# Designing a minibinder against a bacterial nuclease

The target nuclease: MTKRWVINASPIISLTKIDRIHLLEQLCDKMVIPQGVADEIKLGGYNDSAAIWIEKHAQPFIQPVSVIDPKVANWDLGLGESHVLSWAIEHSGYEAVLDDLAARKAAKVLQIPVRGTISVVILAKQQGFITSVREDLESLIEVGLRISPTLMKQAIALAGEA

The starting minibinder, of 94 residues: DDDEEEEERRERRLRRLARRERPEIVERLEEAVAEDNSDDAEEVVGILRRFHEYMGSNGEKIFDALAEVARKNPKLFDPFNRLIEDFYFERESQ

The two are predicted to dock like this:
Amino acid sequence: MTKRWVINASPIISLTKIDRIHLLEQLCDKMVIPQGVADEIKLGGYNDSAAIWIEKHAQPFIQPVSVIDPKVANWDLGLGESHVLSWAIEHSGYEAVLDDLAARKAAKVLQIPVRGTISVVILAKQQGFITSVREDLESLIEVGLRISPTLMKQAIALAGEA
Amino acid sequence: DDDEEEEERRERRLRRLARRERPEIVERLEEAVAEDNSDDAEEVVGILRRFHEYMGSNGEKIFDALAEVARKNPKLFDPFNRLIEDFYFERESQ
């Protein structure tokens, strides 16, 4: 079926740092990057790989979010996260791609489908777009994503590599 | 409150079940897949999600068994993949 993703900043930042940003387009049929997310990433500066990618390649996916839904506003999240969840409430069929624990909890209470960056990598392996979840997760750790040893082990097991 | 005490007792019973009945939980999941019963499959995943922290090494073995079933059954793969980070995610920033 058609996969529609609305993407938060952390997956973009992490995947660009390990040269895997192309996976987002390979895995979904429609991708949305809310303006608030794009704005947050641009604050990282002209030497940031994610800010460069937003500037040069992301324009077709950037969409405005004019109103933050009151149910989302109650969670007091960052602007990008608030845009992601508000988009998903307004547009049926979208899954939020975000990593922050508070934002994930909000998504679940609001009954918005959600996945994180590690789930994207596992899906990429399952779809045949990468060869090793272990290698990519190790790269994510090197660039600063915090992944517990237990989560690493279980992600590798779900991917069929252990 | 009586409702809070009842919820706590129910949670304790579920934690004990999860720790002792690794093969039973896997068997229930395999039966749900064989019967094309997504509600039962989601129940098993929900049990694992709620009580993974109390299962210790048994929880790890149960996850490995369920991951194997999920790899073979597309209907189960995506629920596990979406939830994997909820069980063990650490804060990403200070």

The site has a positively charged side around target Arg104, Lys108 and Arg115, a central stretch from Gly116 to Ser119, and a largely nonpolar patch around Ile122, Leu151 and Leu158. Binder helices 4 and 5 lie against it.

Nothing here is measured in a lab: structures and outcomes alike are computed. Each candidate is compared with the parent, the best design so far.

## Around target Leu158 and Arg115

Should we prioritize A70L+R71K+D78S+L83I? Binder Ala70 grazes target Leu158, Arg71 hydrogen-bonds to the Ala157 backbone, Asp78 pairs with Arg115, and Leu83 has no lasting contact.

Prediction: no, binding falls sharply. No reliable complex emerges, so new contacts cannot be read. Losing Asp78's charge is one possible cause.

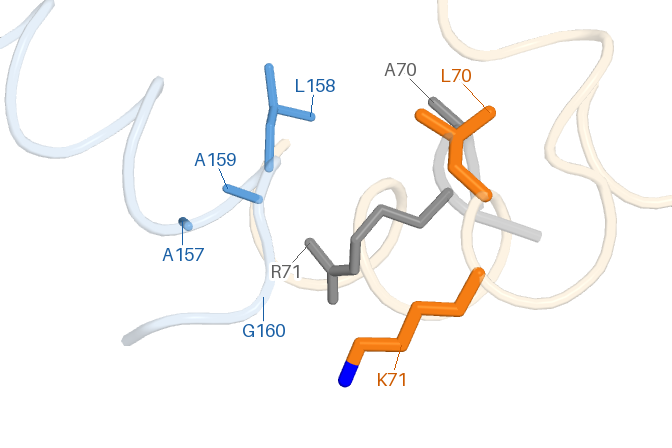
R71K and A70L near target Ala157 and Leu158, with old side chains gray, new ones orange and target residues blue. Only one of the repeated predictions is pictured each time, with dashes for its possible hydrogen bonds; only those that persist from model to model count as bonds in the text.

Imagine N81E+R82F+Q94W: how would predicted affinity compare? Binder Asn81 hydrogen-bonds to target Ser119, Arg82 pairs with Glu95 beside Arg115, and Gln94 stays clear.

Prediction: much lower, with no dependable placement. Glutamate lacks asparagine's hydrogen-bond donor, which may matter at Ser119.

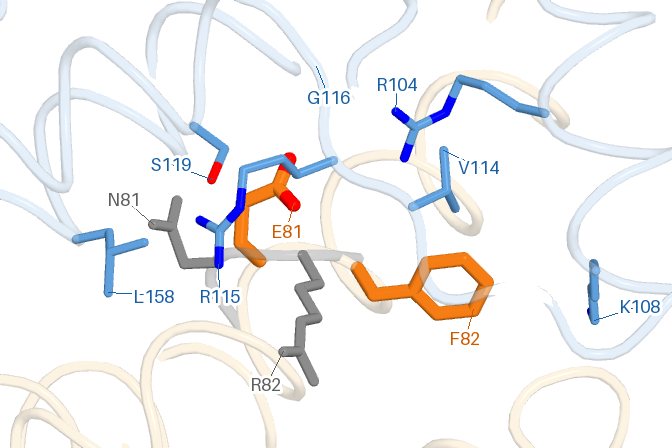
N81E and R82F near target Arg115 and Ser119.

Would F63Q+F77Q+D78W be expected to bind more weakly or more strongly? Binder Phe63 rests on target Gln154, Phe77 covers Ile122, Gln126 and Leu158, and Asp78 pairs with Arg115.

Prediction: far more weakly, most likely. The pose is uncertain, plausibly because nonpolar packing and a salt bridge go together.

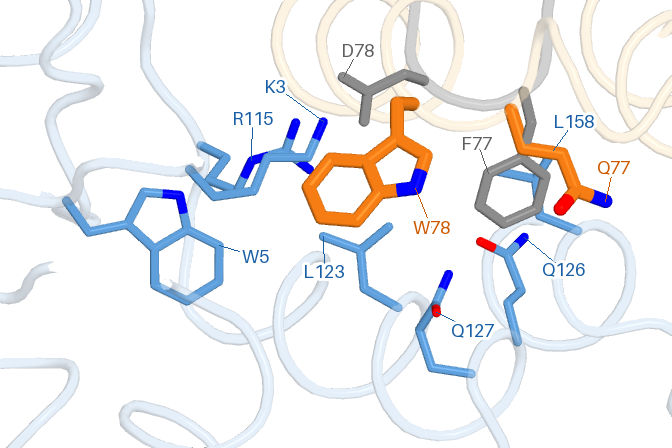
D78W and F77Q near target Arg115, Gln126 and Leu158.

Does A67N deserve priority? Binder Ala67, on helix 4, sits against target Leu158.

Prediction: yes, binding rises, and this becomes the parent. Asn67 hydrogen-bonds to the target's Gln154 side chain and the backbones of Gln154 and Leu158. These bonds, impossible for a methyl group, probably outweigh Arg71's lost hydrogen bond and Ile84's reduced packing.

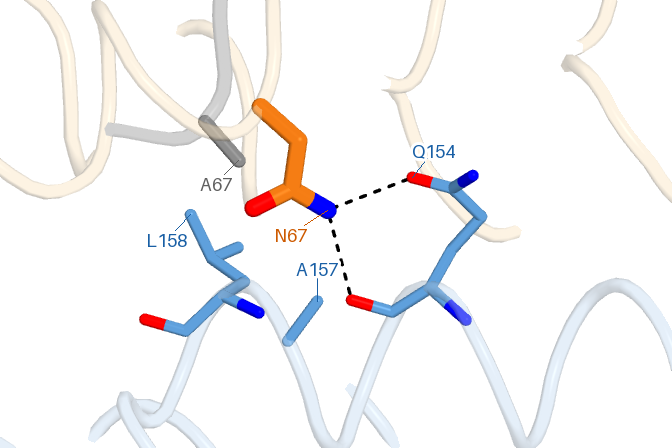
A67N beside target Gln154, Ala157 and Leu158.

## The charged side and the central stretch

Picture the parent with R49Q+D78E+R82Y: where would predicted affinity stand? Binder Arg49 lies near the like-charged target Lys108, Asp78 pairs with Lys3 and Arg115, and Arg82 with Glu95.

Prediction: much lower, without a trustworthy pose. Position 78 keeps its charge, so acid length or tyrosine's bulk may matter.

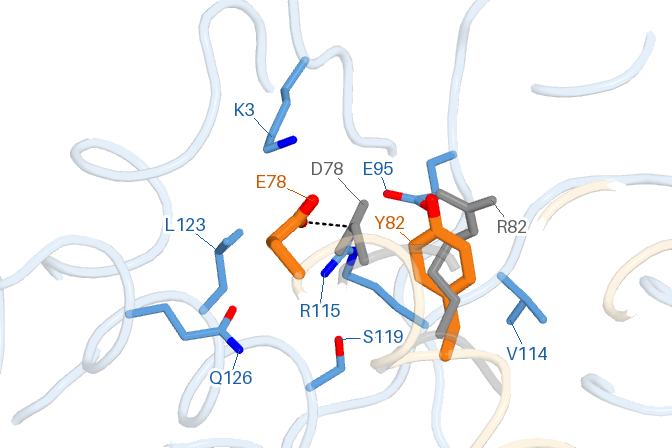
R82Y and D78E near target Lys3, Glu95 and Arg115.

Should we expect F77A+E85S+D86W to weaken or strengthen binding? Binder Phe77 covers the nonpolar patch. Glu85 and Asp86 both pair with target Arg104, and Glu85 also hydrogen-bonds to the backbones of Gly116, Ile118 and Ser119.

Prediction: it weakens greatly, and no convincing complex forms. Removing an aromatic ring and both acids may be too much at once.

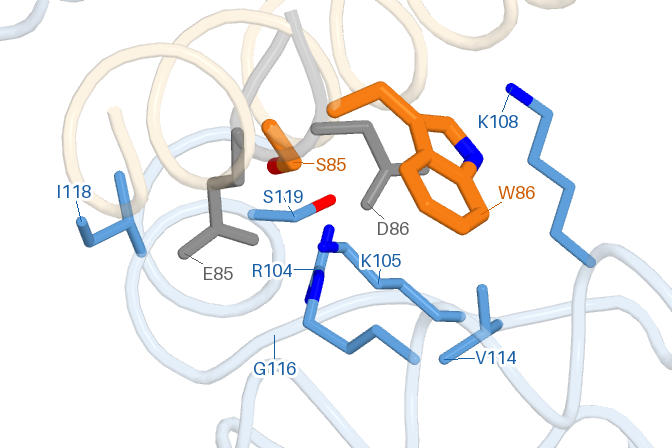
E85S and D86W near target Arg104, Lys108 and Gly116.

Is R71N+F77T+N81T+R82E one to make first? Binder Arg71 and Phe77 lean on target Leu158, Asn81 bonds to Ser119, and Arg82 pairs with Glu95.

Prediction: no, binding falls. Glu82 finds target Lys108 and Asn71 bonds to the Ala157 backbone, but Thr77 misses Ile122 and Thr81 makes no hydrogen bonds to Ser119. The losses apparently outweigh the gains.

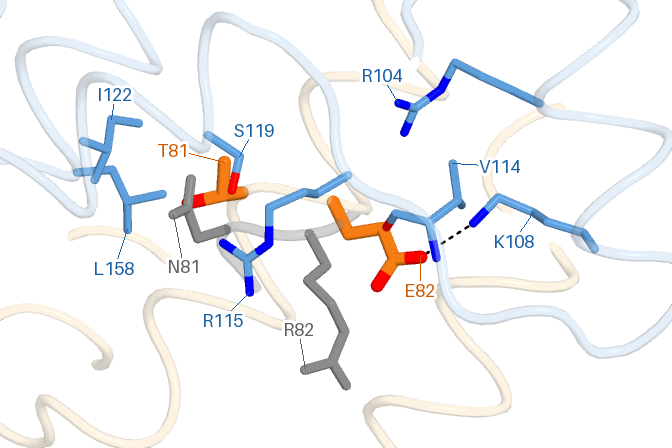
N81T and R82E near target Lys108, Ser119 and Ile122.

Suppose only R82D+E85G+E92V differs: how does modelled affinity compare? Binder Arg82 pairs with target Glu95, Glu85 holds Arg104 and the central backbone, and Glu92 hydrogen-bonds to Ser148.

Prediction: much lower. Asp82 pairs with target Arg104 and Lys108, and Val92 meets Arg146, but Gly85 hardly reaches the target and the Ser148 bond disappears. Glycine may also destabilize helix 5.

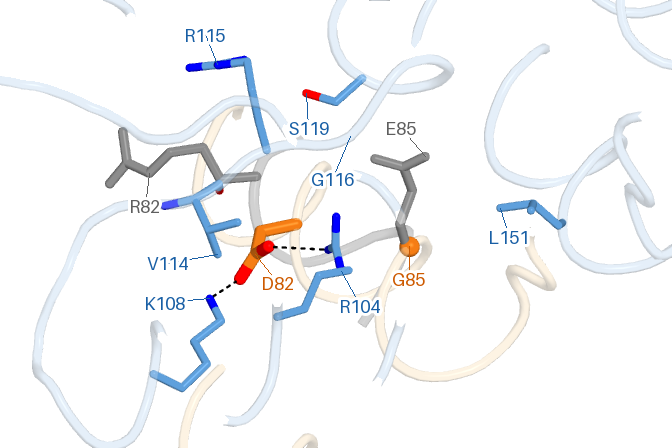
E85G and R82D near target Arg104, Lys108 and Gly116.

Would E85S alone make predicted binding weaker or stronger? Binder Glu85 has its salt bridge and backbone bonds, though it sits near the acidic target Asp99.

Prediction: probably neither, so the parent stays. Ser85 hydrogen-bonds to target Arg104, and binder Phe89 gains packing on Leu101. These, with relief from Asp99, may offset the losses. Serine alone therefore cannot explain the fall with F77A+E85S+D86W.

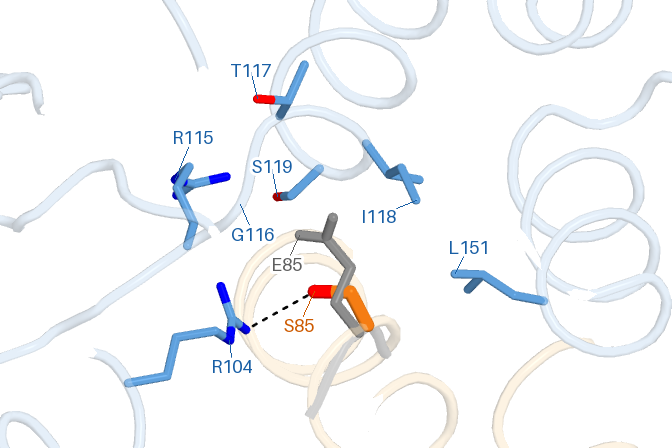
E85S beside target Arg104, Gly116, Ile118 and Ser119.

Should F63V+R82F+E85Y+E92R move up our queue? Binder Phe63 brushes target Gln154, while Arg82, Glu85 and Glu92 engage Glu95, Arg104 and Ser148, respectively.

Prediction: no, binding drops steeply, with no settled pose. Two new rings may crowd the interface, though neither is tested alone.

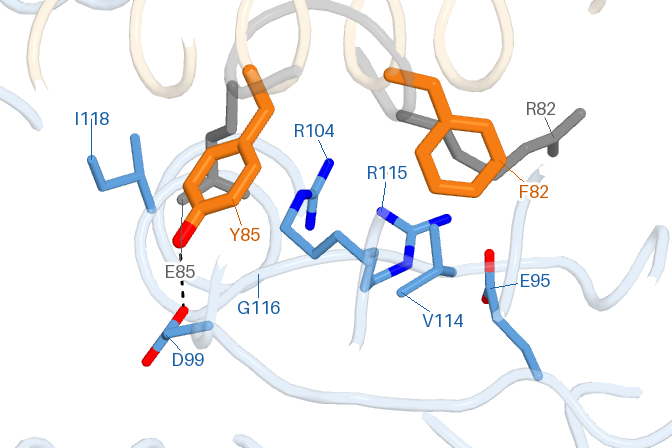
E85Y and R82F near target Arg104, Arg115 and Ile118.

## Along the faces of target Arg115, Gln154 and Leu101

Imagine L29I+E60D+D64L+R82M: what happens to computed affinity? Binder Leu29 is off the interface, Glu60 skims target Gln154, Asp64 bonds to Lys153 and Gln154, and Arg82 pairs with Glu95 beside Arg115.

Prediction: it is higher, and all four changes carry forward. Met82 lies against target Arg115, plausibly keeping the packing without the repulsion. Leu64 rests on Lys153 and Gln154, Asp60 makes a backbone hydrogen bond with Gln154, and Ile29 stays clear. No single change can claim the gain.

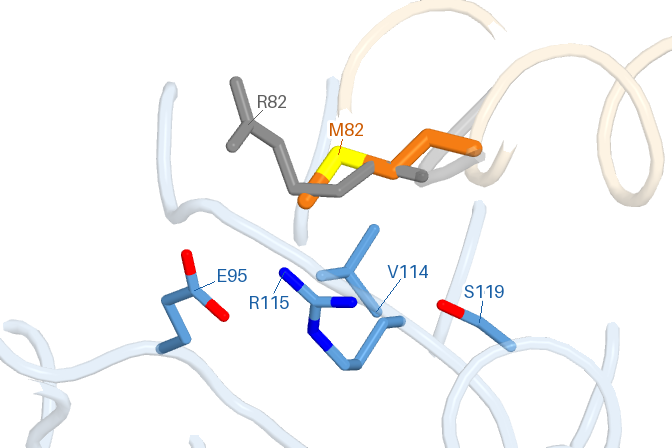
R82M beside target Glu95, Val114 and Arg115.

Weaker or stronger: what do we expect of L64V+E85K? Binder Leu64 contacts target Lys153 and Gln154, and Glu85 holds Arg104 and the central backbone.

Prediction: far weaker, with no credible pose. Lysine would face the positive Arg104 and cannot accept backbone hydrogen bonds, though valine's poorer fit to a helix may contribute.

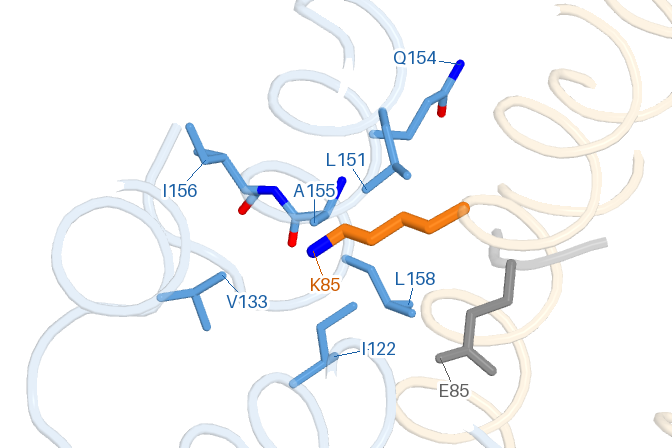
E85K laid onto the parent's pose, with target Ile122, Leu151 and Leu158 drawn.

Would you prioritize F63Q+R71I+E85Q+F89W? Binder Phe63 touches target Gln154, Arg71 bonds to the Ala157 backbone, Glu85 pairs with Arg104, and Phe89 nestles against Asp99, Leu101, Ile118 and Leu145.

Prediction: no, binding falls sharply and the placement is doubtful. Since serine is tolerated at 85, lost charge alone seems an unlikely explanation. Tryptophan's bulk or the helix 4 changes may matter.

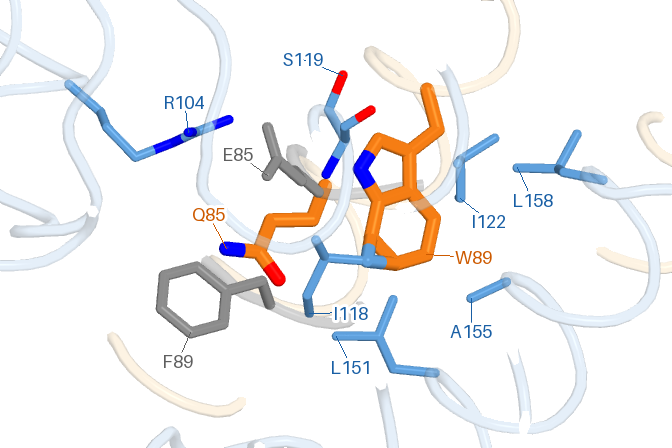
E85Q and F89W near target Arg104, Ile118 and Leu151.

Consider V44L+F89M+E92D: how would its predicted affinity compare? Binder Val44 makes no lasting target contact, Phe89 sits by target Leu101 and Ile118, and Glu92 bonds to Ser148.

Prediction: higher, giving a new parent. Met89 lies on target Leu101 and Arg104, Asp92 keeps the Ser148 bond and adds packing, and Leu44 stays clear. Binder Arg49 gains a bond to the Val114 backbone, while Asp60 and Leu64 lose their contacts. More flexible or shorter side chains may seat helix 5 better.

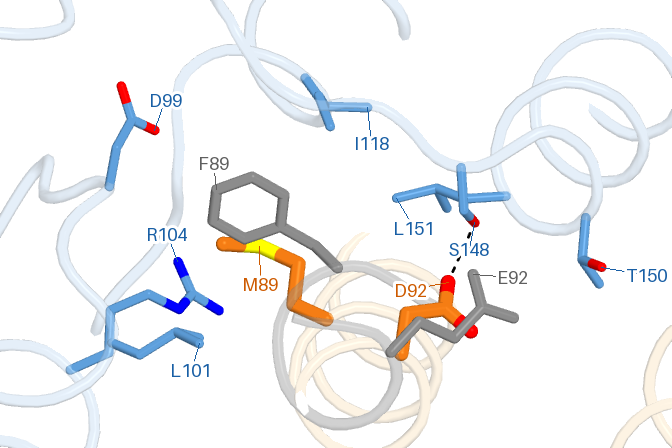
F89M and E92D near target Leu101, Arg104 and Ser148.

## The flanks at target Ala157 and Lys108

Would N67D be expected to loosen or tighten binding? Binder Asn67 now rests on target Ala157 and Leu158 without its earlier hydrogen bonds.

Prediction: probably neither, and Asn67 stays. Asp67 only grazes the same residues. With those bonds already gone, a similarly sized side chain may have little to lose.

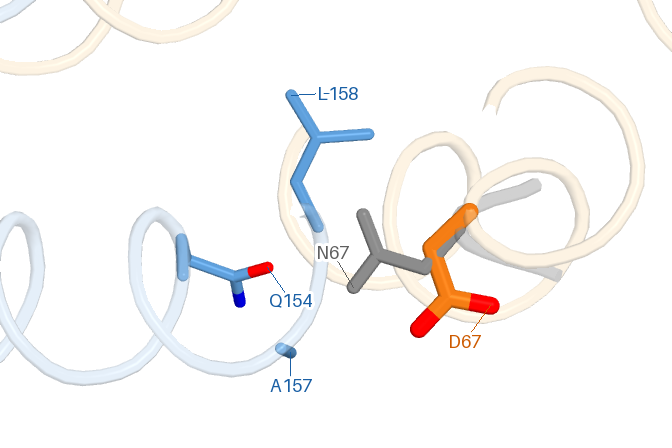
N67D beside target Gln154, Ala157 and Leu158.

Should R49Y+I84L get priority? Binder Arg49, on helix 3, bonds to the target's Val114 backbone, and Ile84 contacts Gln154 and Leu158.

Prediction: yes, binding rises, and both are kept. Tyr49 packs against target Lys108 and makes a backbone hydrogen bond with it, while Leu84 keeps the same partners. Removing a positive charge near Lys108 may help, as may leucine's preference for helices.

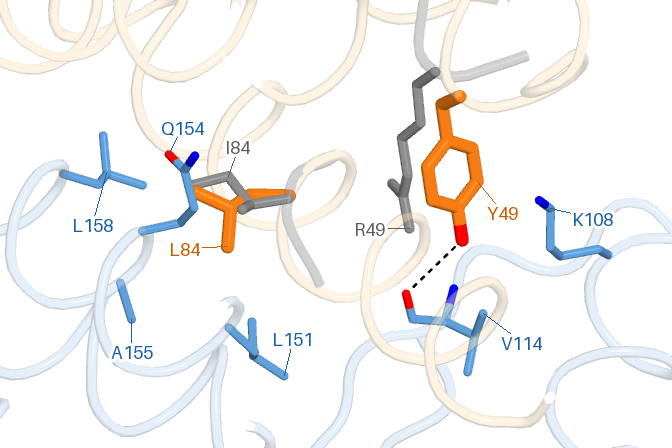
I84L and R49Y near target Lys108, Gln154 and Leu158.

## What the target wants

This last candidate is the overall best, predicted to bind far better than the start, with a confidently modelled interface. It carries L29I+V44L+R49Y+E60D+D64L+A67N+R82M+I84L+F89M+E92D.

Its sequence: DDDEEEEERRERRLRRLARRERPEIVERIEEAVAEDNSDDAEELVGILYRFHEYMGSNGDKIFLALNEVARKNPKLFDPFNMLLEDFYMERDSQ

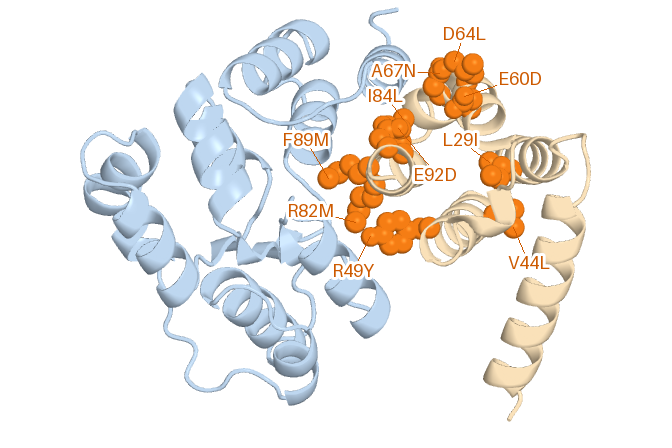
The final complex, target pale blue and binder pale orange, with side chains that differ from the start as orange spheres.

The predictions favor an interface carried by binder helix 5. Nonpolar Phe77, Phe80 and Leu84 surround target Leu158, and Tyr88 covers Leu151. Asn81 hydrogen-bonds to Ser119, and a short acid at 92 to Ser148. Acids at 78, 85 and 86 meet target Arg115, Arg104 and Lys108, although serine can serve at 85.

They also favor uncharged packing beside those positive residues: methionine at binder positions 82 and 89, and tyrosine at 49. On helix 4, a small polar residue at 67 and arginine at 71 suit the edge around target Ala157.

The predictions disfavor candidates that replace binder Phe77, Asp78 or Asn81, put a ring or an acid at 82, or put glycine, lysine, glutamine or tyrosine at 85. Apart from position 67 and serine at 85, all this advice rests on modelled contacts and grouped changes, so each residue's share remains an inference.